Engineer: How does an antibody grip a largely helical surface where aromatic and aliphatic side chains lie among charged ones? The target is a plasmid stabilization system protein from Cytophagales.

Its sequence is: MNLIWEPDAKEDVRLIYAQLYDHSPALADDWSDELEKKVTTLLNFPEMGRLVPELQIRFIREVFVRRFRLVYQYQDNVVRVLAIRPMGRPLGKI

The starting antibody Fv is: VH: EVQLVESGGGLVQPGGSLRLSCAASGFTLSVYPMNWVRQAPGKGLEWVGQISKKIPFSTTHYAESVKGRFTISRDDSKNSLYLQMNSLKTEDTAVYYCARLIRRAYGGKDYWGQGTTVTVSS VL: DIVMTQTPLSLSVTPGQPASISCKSSQSLLYLGRVNYLNWVLQKPGQSPQRLIYEASNRDSGVPDRFSGSGSGTDFTLKISRVEAEDVGVYYCMQLLSGPTFGQGTKLEIK

A model of the two together, with the target as the first chain:
């Protein structure tokens, strides 16, 4: 099972972590721990995520890390993380 | 067995630069947050900064007293942590420790190196 | 910055007697109402620091049960029920809620 982080998804992690860290380093670390655990689980169960309702694309799914949507593609034994977006806001460009 | 070994300390004039190294064995540095902590002669411990674990890349954070002058980096291929110190001041004179300091979330142990001495003096 | 204040700064104890060290923080260290991000660290003479207590009250592996930590929020205490010669050194409280900060240290000596 291969894991690929798109450059935009890596930047999403950096920005979210920095924002959380400004409020609480403990909160930022908790979020990053939950992210790591979720990705590990995702690699074992790549179809666990629901289809992204906005996109109607059968290979694009999402799981939740706290109040964030982790949007990924699962195809050909590759999990590709596309974006991490806050819940309750429009998804935007993927 | 876990070990952290600092090196690169020495005597430097004010305004100078120095790079400290910390070689880790017994664990993979990139999966833990790593810290630099210093101790001025006869004084207590002072946190200098941290590099976060790699998920998927690391961020760095610094004490206000060193921000803009010090840079933390990590070389995963050498399992080594670095502290680049620029624009050094006499108040930077201290023993510098690299340390794995665990917030509860990881459940792991803390480890400290033996320290390397930096003296900033005219 | 979260300021950590220790008292006393020096403590001289007869072997076998108890010792108590107070640590106060300028802000509550109680994270989400559940966890106090307060550690106790010992630096023995000529050695590097070592963690004794994490999350205010949990002893690290290998730490004798004569050491106990207590407190919550802003007020914390480290107690040694019976001081032994090997306990000499400087004790620091350290907060991990934000960028770490340390108390001034409490030097423990045997008299």
């Amino acid at each position: 099972m291969n894991l690929i982080w798109e450059p935009d998804a890596k930047e999403d992690v950096r920005l979210i972590y920095a924002q959380l860290y400004d409020h609480s380093p403990a909160l930022a670390d908790d979020w990053s721990d939950e992210l790591e655990k979720k990705v590990t689980t995702l690699l074992n169960f790549p179809e666990m995520g629901r289809l992204v309702p906005e996109l109607q694309i059968r290979f694009i799914r999402e799981v939740f890390v706290r109040r964030f949507r982790l949007v990924y593609q699962y195809q050909d034994n590759v999990v590709r993380v596309l974006a991490i977006r806050p819940m309750g806001r429009p998804l935007g460009k993927i | 067995e876990v070990q952290l070994v600092e090196s690169g300390g020495g005597l430097v004039q004010p305004g100078g630069s120095l790079r400290l190294s910390c070689a880790a064995s017994g664990f993979t540095l990139s999966v833990y947050p790593m810290n630099w902590v210093r101790q001025a002669p006869g004084k207590g411990l002072e946190w200098v900064g941290q590099i976060s674990k790699k998920i998927p890349f690391s961020t760095t954070h610094y004490a206000e007293s060193v921000k803009g002058r010090f840079t933390i980096s990590r070389d995963d291929s050498k399992n080594s942590l670095y502290l680049q110190m620029n624009s050094l001041k006499t108040e930077d004179t201290a023993v510098y420790y690299c340390a794995r300091l665990i917030r509860r979330a990881y459940g792991g142990k803390d480890y400290w190196g033996q320290g390397t001495t930096v003296t900033v003096s005219s | 910055d979260i300021v950590m204040t220790q008292t006393p700064l020096s403590l001289s104890v007869t072997p076998g007697q108890p010792a108590s060290i107070s640590c106060k923080s300028s802000q509550s260290l109680l994270y989400l109402g559940r966890v106090n991000y307060l550690n106790w660290v010992l630096q023995k003479p000529g050695q590097s620091p070592q963690r004794l207590i994490y999350e205010a009250s949990n002893r690290d592996s290998g730490v004798p049960d004569r050491f106990s930590g207590s407190g919550s929020g802003t007020d914390f205490t480290l107690k040694i029920s019976r001081v032994e010669a090997e306990d000499v050194g400087v004790y620091y409280c350290m907060q991990l809620l934000s960028g770490p900060t340390f108390g001034q240290g409490t030097k423990l000596e045997i008299k």

Analyst: It has to cover nonpolar surface without stranding polar groups away from water. The structures here are predicted, and every binding change is a computational assessment of them, not a measurement. Numbering is sequential along each chain, with H: and L: marking the antibody's heavy and light chains. Target residues have no prefix.

Engineer: How's binding affected by I to F at position H:55?

Analyst: It isn't, really, in the prediction, so the start remains the incumbent. Neither side chain at this CDR-H2 position gives a reliable placement on the target, which leaves no contacts to interpret.

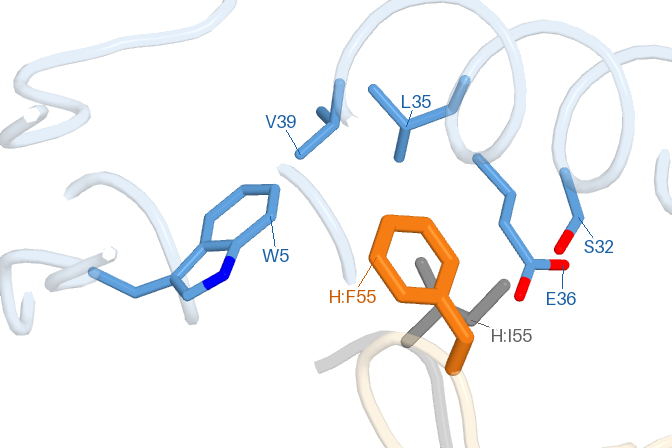
I to F at position H:55, with the old side chain gray, the new one orange, and target residues W5, S32, L35, E36 and V39 blue. Only one of the repeated predictions is pictured each time, with dashes for its possible hydrogen bonds; some don't hold up in repeat predictions, and the text doesn't count them.

Engineer: I'm curious whether G to N at position L:99 leaves the target bound more firmly.

Analyst: Yes, more firmly, as modelled, and this becomes the incumbent. With glycine the docking is uncertain. Now the CDR-L3 asparagine lies against Y21 and hydrogen-bonds to it, plausibly suiting tyrosine's mix of ring and polar group.

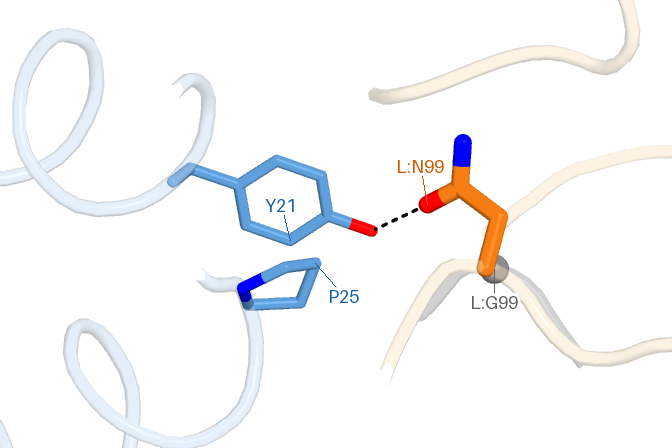
G to N at position L:99, with Y21 and P25.

Engineer: Characterise the outcome of P to E at position H:56.

Analyst: Greatly improved predicted binding, and the mutation is kept. In CDR-H2, proline contacts W5, K10 and V13, whereas glutamate meets Y17 and S32, hydrogen-bonding to the serine. H:F57 also reaches W5, and L:L97 gains a backbone-to-backbone hydrogen bond with A26. This reseating may outweigh the drawback of putting a negative charge near D29.

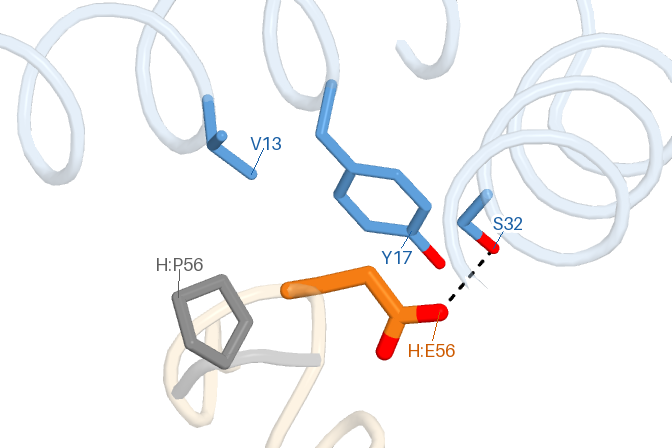
P to E at position H:56, with V13, Y17 and S32, the old binder laid onto the new pose.

Engineer: How's binding affected by G to S at position H:107?

Analyst: Negatively, by the prediction, so the incumbent stays. Neither residue at this CDR-H3 position keeps in touch with the target, so contacts don't explain the loss.

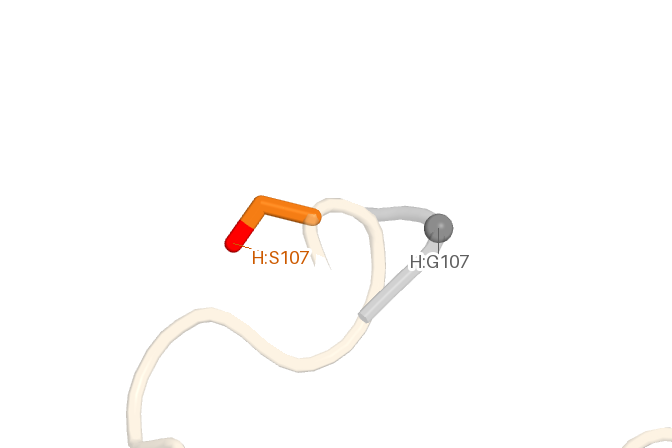
G to S at position H:107, with no target residue near enough to draw.

Engineer: Does V to K at position H:31 hold the target more firmly than the incumbent does?

Analyst: No, about as firmly in the model, and valine stays. Neither side chain makes a lasting contact from this CDR-H1 position, which fits the result.

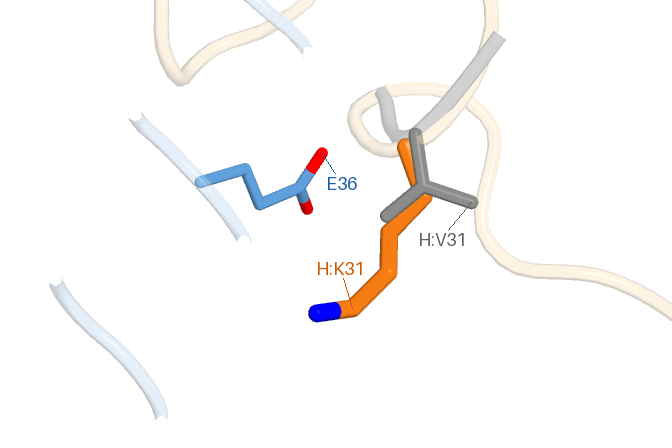
V to K at position H:31, with E36.

Engineer: Characterise the outcome of R to N at position H:103.

Analyst: Severely impaired predicted binding. The CDR-H3 arginine rests against P25 and A26 and forms a salt bridge with D29. Asparagine offers only a hydrogen bond to D29, so both reach and charge probably matter. Arginine stays.

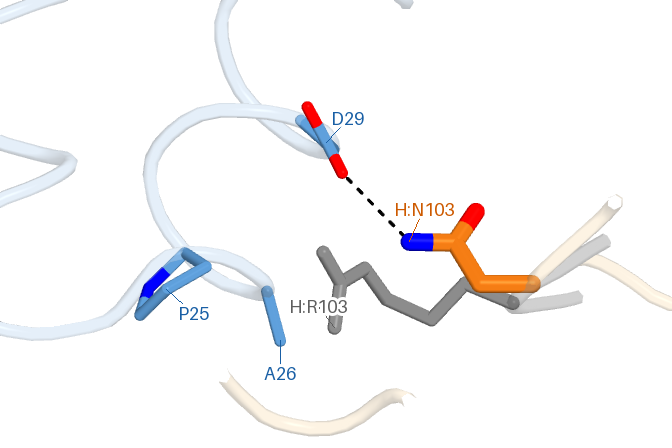
R to N at position H:103, with P25, A26 and D29.

Engineer: How's binding affected by N to L at position L:99?

Analyst: Very negatively, as computed. Leucine loses asparagine's hydrogen bond and only grazes Y21. Framework residue H:H61 also leaves Y21, although H:I55 gains V39. A loosened hold on the tyrosine is the likely cost, and the incumbent stands.

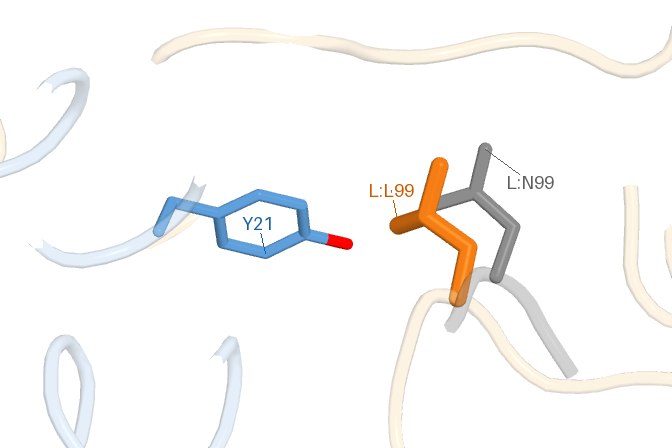
N to L at position L:99, with Y21, the old binder laid onto the new pose.

Engineer: I'd appreciate your insight on whether S to M at position H:52 gives a firmer hold.

Analyst: No, a far weaker one is predicted, so serine stays. This small CDR-H2 residue sits against Y17, and with methionine the antibody has no dependable placement. There may be too little room for a long side chain.

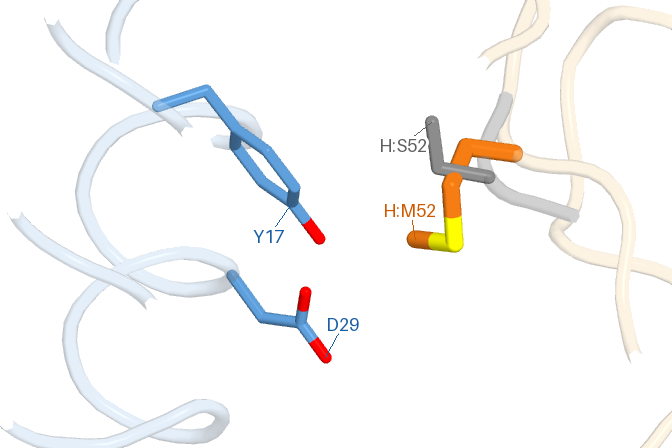
S to M at position H:52, with Y17 and D29.

Engineer: Characterise the outcome of N to D at position L:99.

Analyst: Impaired binding in the model, so asparagine stays. Aspartate keeps both the packing and the hydrogen bond with Y21, leaving the drop unexplained by contacts. Partly burying a charge may cost more than burying an amide.

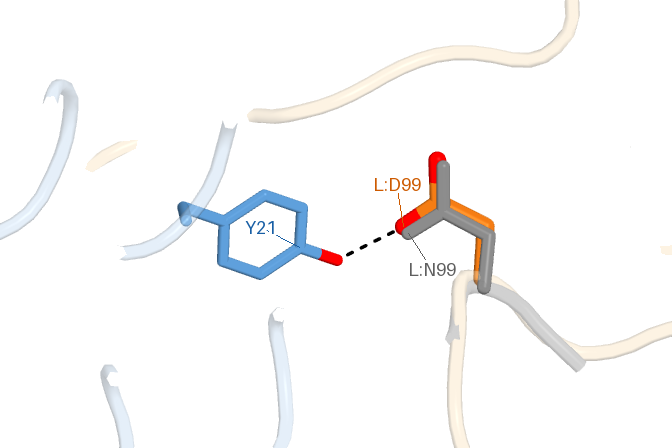
N to D at position L:99, with Y21.

Engineer: How's binding affected by I to P at position H:55?

Analyst: Predicted binding falls sharply, and isoleucine stays. It lies against L35 and E36 in the incumbent, while the proline variant cannot be placed reliably. Proline restricts the backbone and removes its amide hydrogen, which could distort CDR-H2.

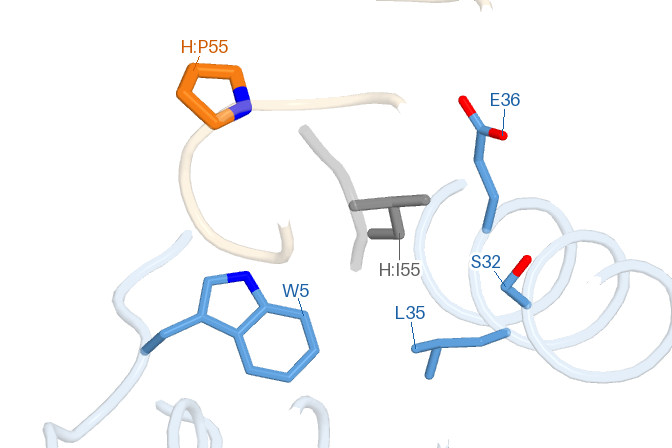
I to P at position H:55, with W5, S32, L35 and E36, the variant laid onto the earlier pose.

Engineer: Does N to V at position L:99 leave the target bound more firmly?

Analyst: No, less firmly, as modelled, and the incumbent remains. Valine still touches Y21, but its side chain cannot hydrogen-bond. The salt bridge from H:K53 to E36 also disappears, and either loss could contribute.

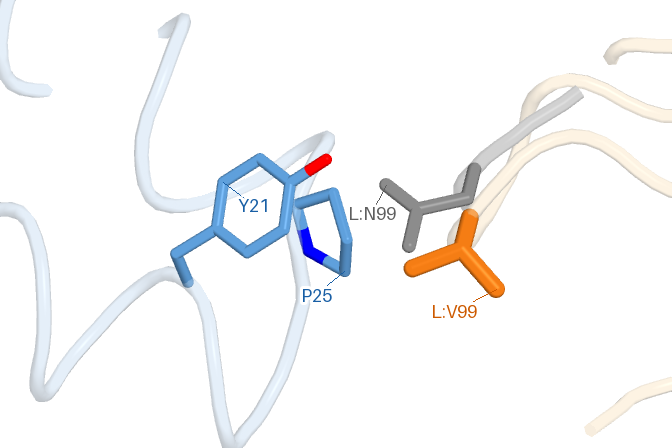
N to V at position L:99, with Y21 and P25.

Engineer: Characterise a step combining V to K at position H:31, E to V at position H:56 and G to S at position H:107.

Analyst: Improved predicted binding, and all three carry forward. H:K31 forms a salt bridge with E36 where valine has no steady partner. H:V56 gives up the S32 hydrogen bond, but keeps packing against Y17 and S32, adds V13 and removes the negative charge near D29. H:S107 still has no lasting contact, and H:T59 gains R14.

Alone, the H:31 mutation is neutral and the H:107 mutation unfavorable. That hints at a role for H:V56, but no step isolates it, so the gain belongs to the combination.

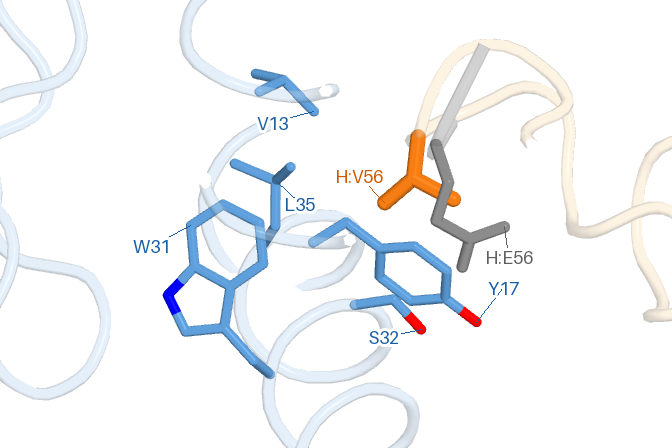
E to V at position H:56, with V13, Y17, W31, S32 and L35.

Engineer: How's binding affected by F to S at position H:57, I to T at position H:102 and N to P at position L:99?

Analyst: Negatively, in the prediction, so none is kept. The CDR-H2 phenylalanine spans W5, K10, V13 and R14, while serine reaches only R14. Proline loses the Y21 hydrogen bond and just brushes Y21 and P25. Neither residue at H:102, in CDR-H3, engages the target steadily. H:T59 loses R14 and L:S98 loses P25, though H:K53 gains S32 and H:I55 gains W5. No single mutation can be blamed.

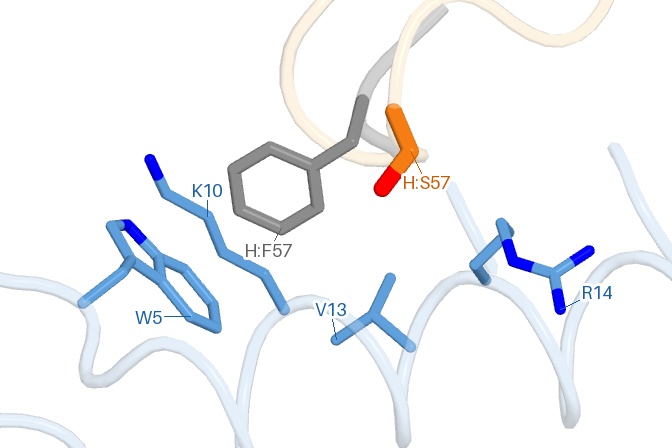
F to S at position H:57, with W5, K10, V13 and R14.

Engineer: I'm curious whether F to G at position H:57, Y to L at position L:37 and N to L at position L:99 together bind the target more firmly.

Analyst: No, about as firmly, as computed, and the incumbent stays. Glycine gives up all the ring's contacts, L:L37 in CDR-L1 only skims A26 where tyrosine packs against it, and L:L99 meets Y21 without a hydrogen bond. H:T59 loses R14 and Y17, and L:S98 loses P25. H:K53 gains packing and hydrogen bonds with S32, which may compensate, but the contacts don't fully explain the tie.

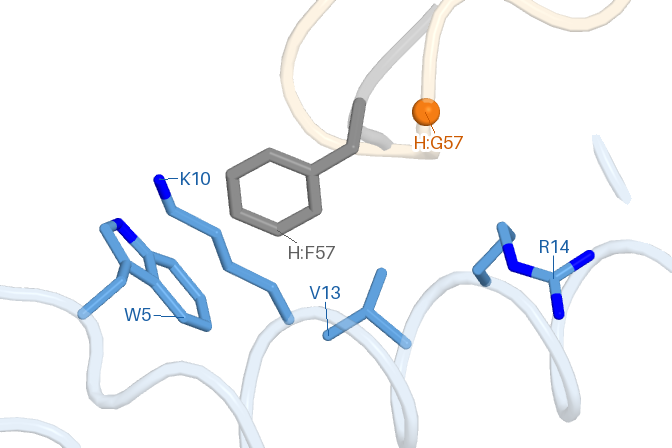
F to G at position H:57, with W5, K10, V13 and R14.

Engineer: Characterise the outcome of I to Y at position H:55.

Analyst: Greatly impaired predicted binding, so isoleucine stays. Tyrosine keeps L35 and E36 and adds W5 and V39, while H:K53 gains S32. However, H:R104 in CDR-H3 loses its salt bridge with D30. The larger ring may shift the antibody at the expense of the fit elsewhere.

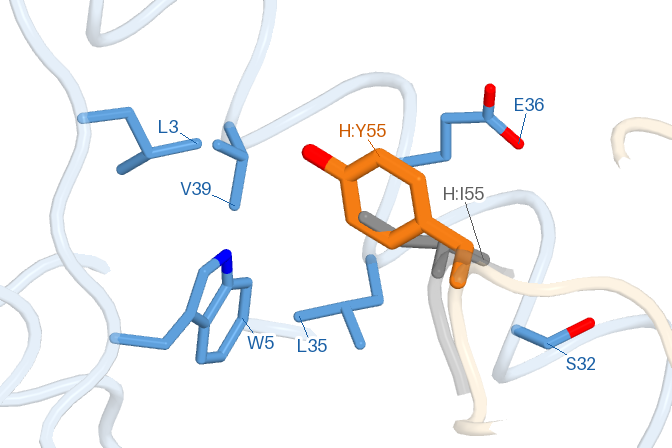
I to Y at position H:55, with L3, W5, S32, L35, E36 and V39.

Engineer: How's binding affected by F to L at position H:57, I to T at position H:102 and N to P at position L:99?

Analyst: Negatively, as modelled, and the incumbent holds. Leucine keeps K10 and R14 but misses W5 and V13. Proline trades asparagine's hold on Y21 for contact with P25, H:102 still has no steady partner, and H:T59 loses R14. The losses at H:57 and L:99 may both count, but cannot be separated.

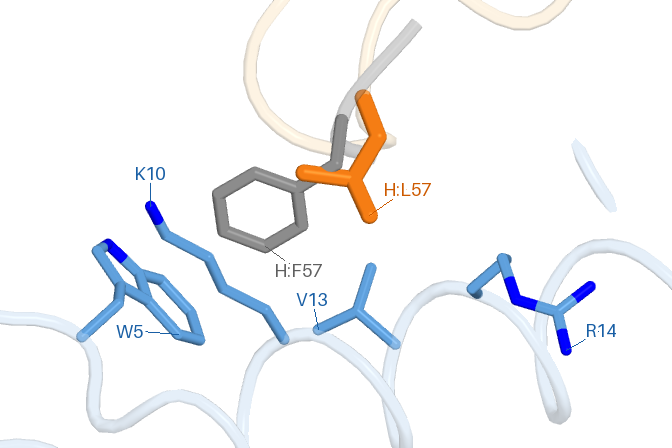
F to L at position H:57, with W5, K10, V13 and R14.

Engineer: Which design ranks highest overall?

Analyst: The one carrying H:K31, H:V56, H:S107 and L:N99. It has a confidently modelled interface and is predicted to bind far better than the start.

Its sequence is: VH: EVQLVESGGGLVQPGGSLRLSCAASGFTLSKYPMNWVRQAPGKGLEWVGQISKKIVFSTTHYAESVKGRFTISRDDSKNSLYLQMNSLKTEDTAVYYCARLIRRAYSGKDYWGQGTTVTVSS VL: DIVMTQTPLSLSVTPGQPASISCKSSQSLLYLGRVNYLNWVLQKPGQSPQRLIYEASNRDSGVPDRFSGSGSGTDFTLKISRVEAEDVGVYYCMQLLSNPTFGQGTKLEIK

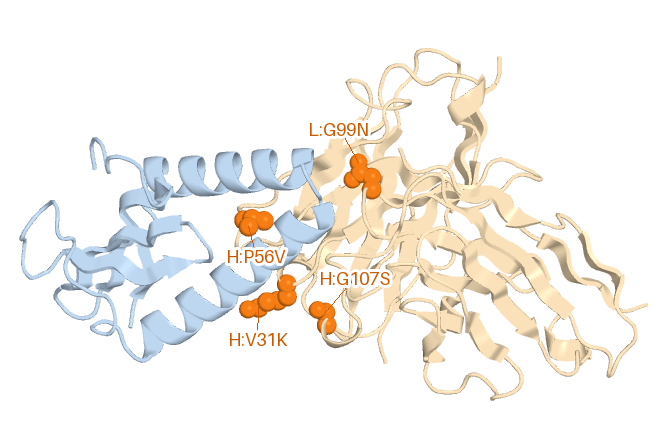
The whole final complex, with the target pale blue, the binder pale orange and side chains that differ from the start as orange spheres.

Engineer: What does this target want from a binder?

Analyst: The predictions favor positive side chains facing its acids: H:R103 at D29, H:R104 at D30, H:K53 at D33 and E36, and H:K31 at E36. They also favor closely fitted packing from CDR-H2, with small H:S52 against Y17, aliphatic H:I55 against L35, and nonpolar H:V56 against V13 and Y17. H:F57 covers the patch around W5, although one combination holds level without it. Y21 is best served by a neutral hydrogen-bonding amide at L:99, alongside H:H61, while L:Y31 and L:Y37 cover A26.

They argue against methionine at H:52, proline or tyrosine at H:55, a short neutral residue at H:103, and lone swaps of L:N99 for an acid or an aliphatic residue. Added bulk that touches more of the target can still lower predicted affinity, so judge each side chain by the whole interface.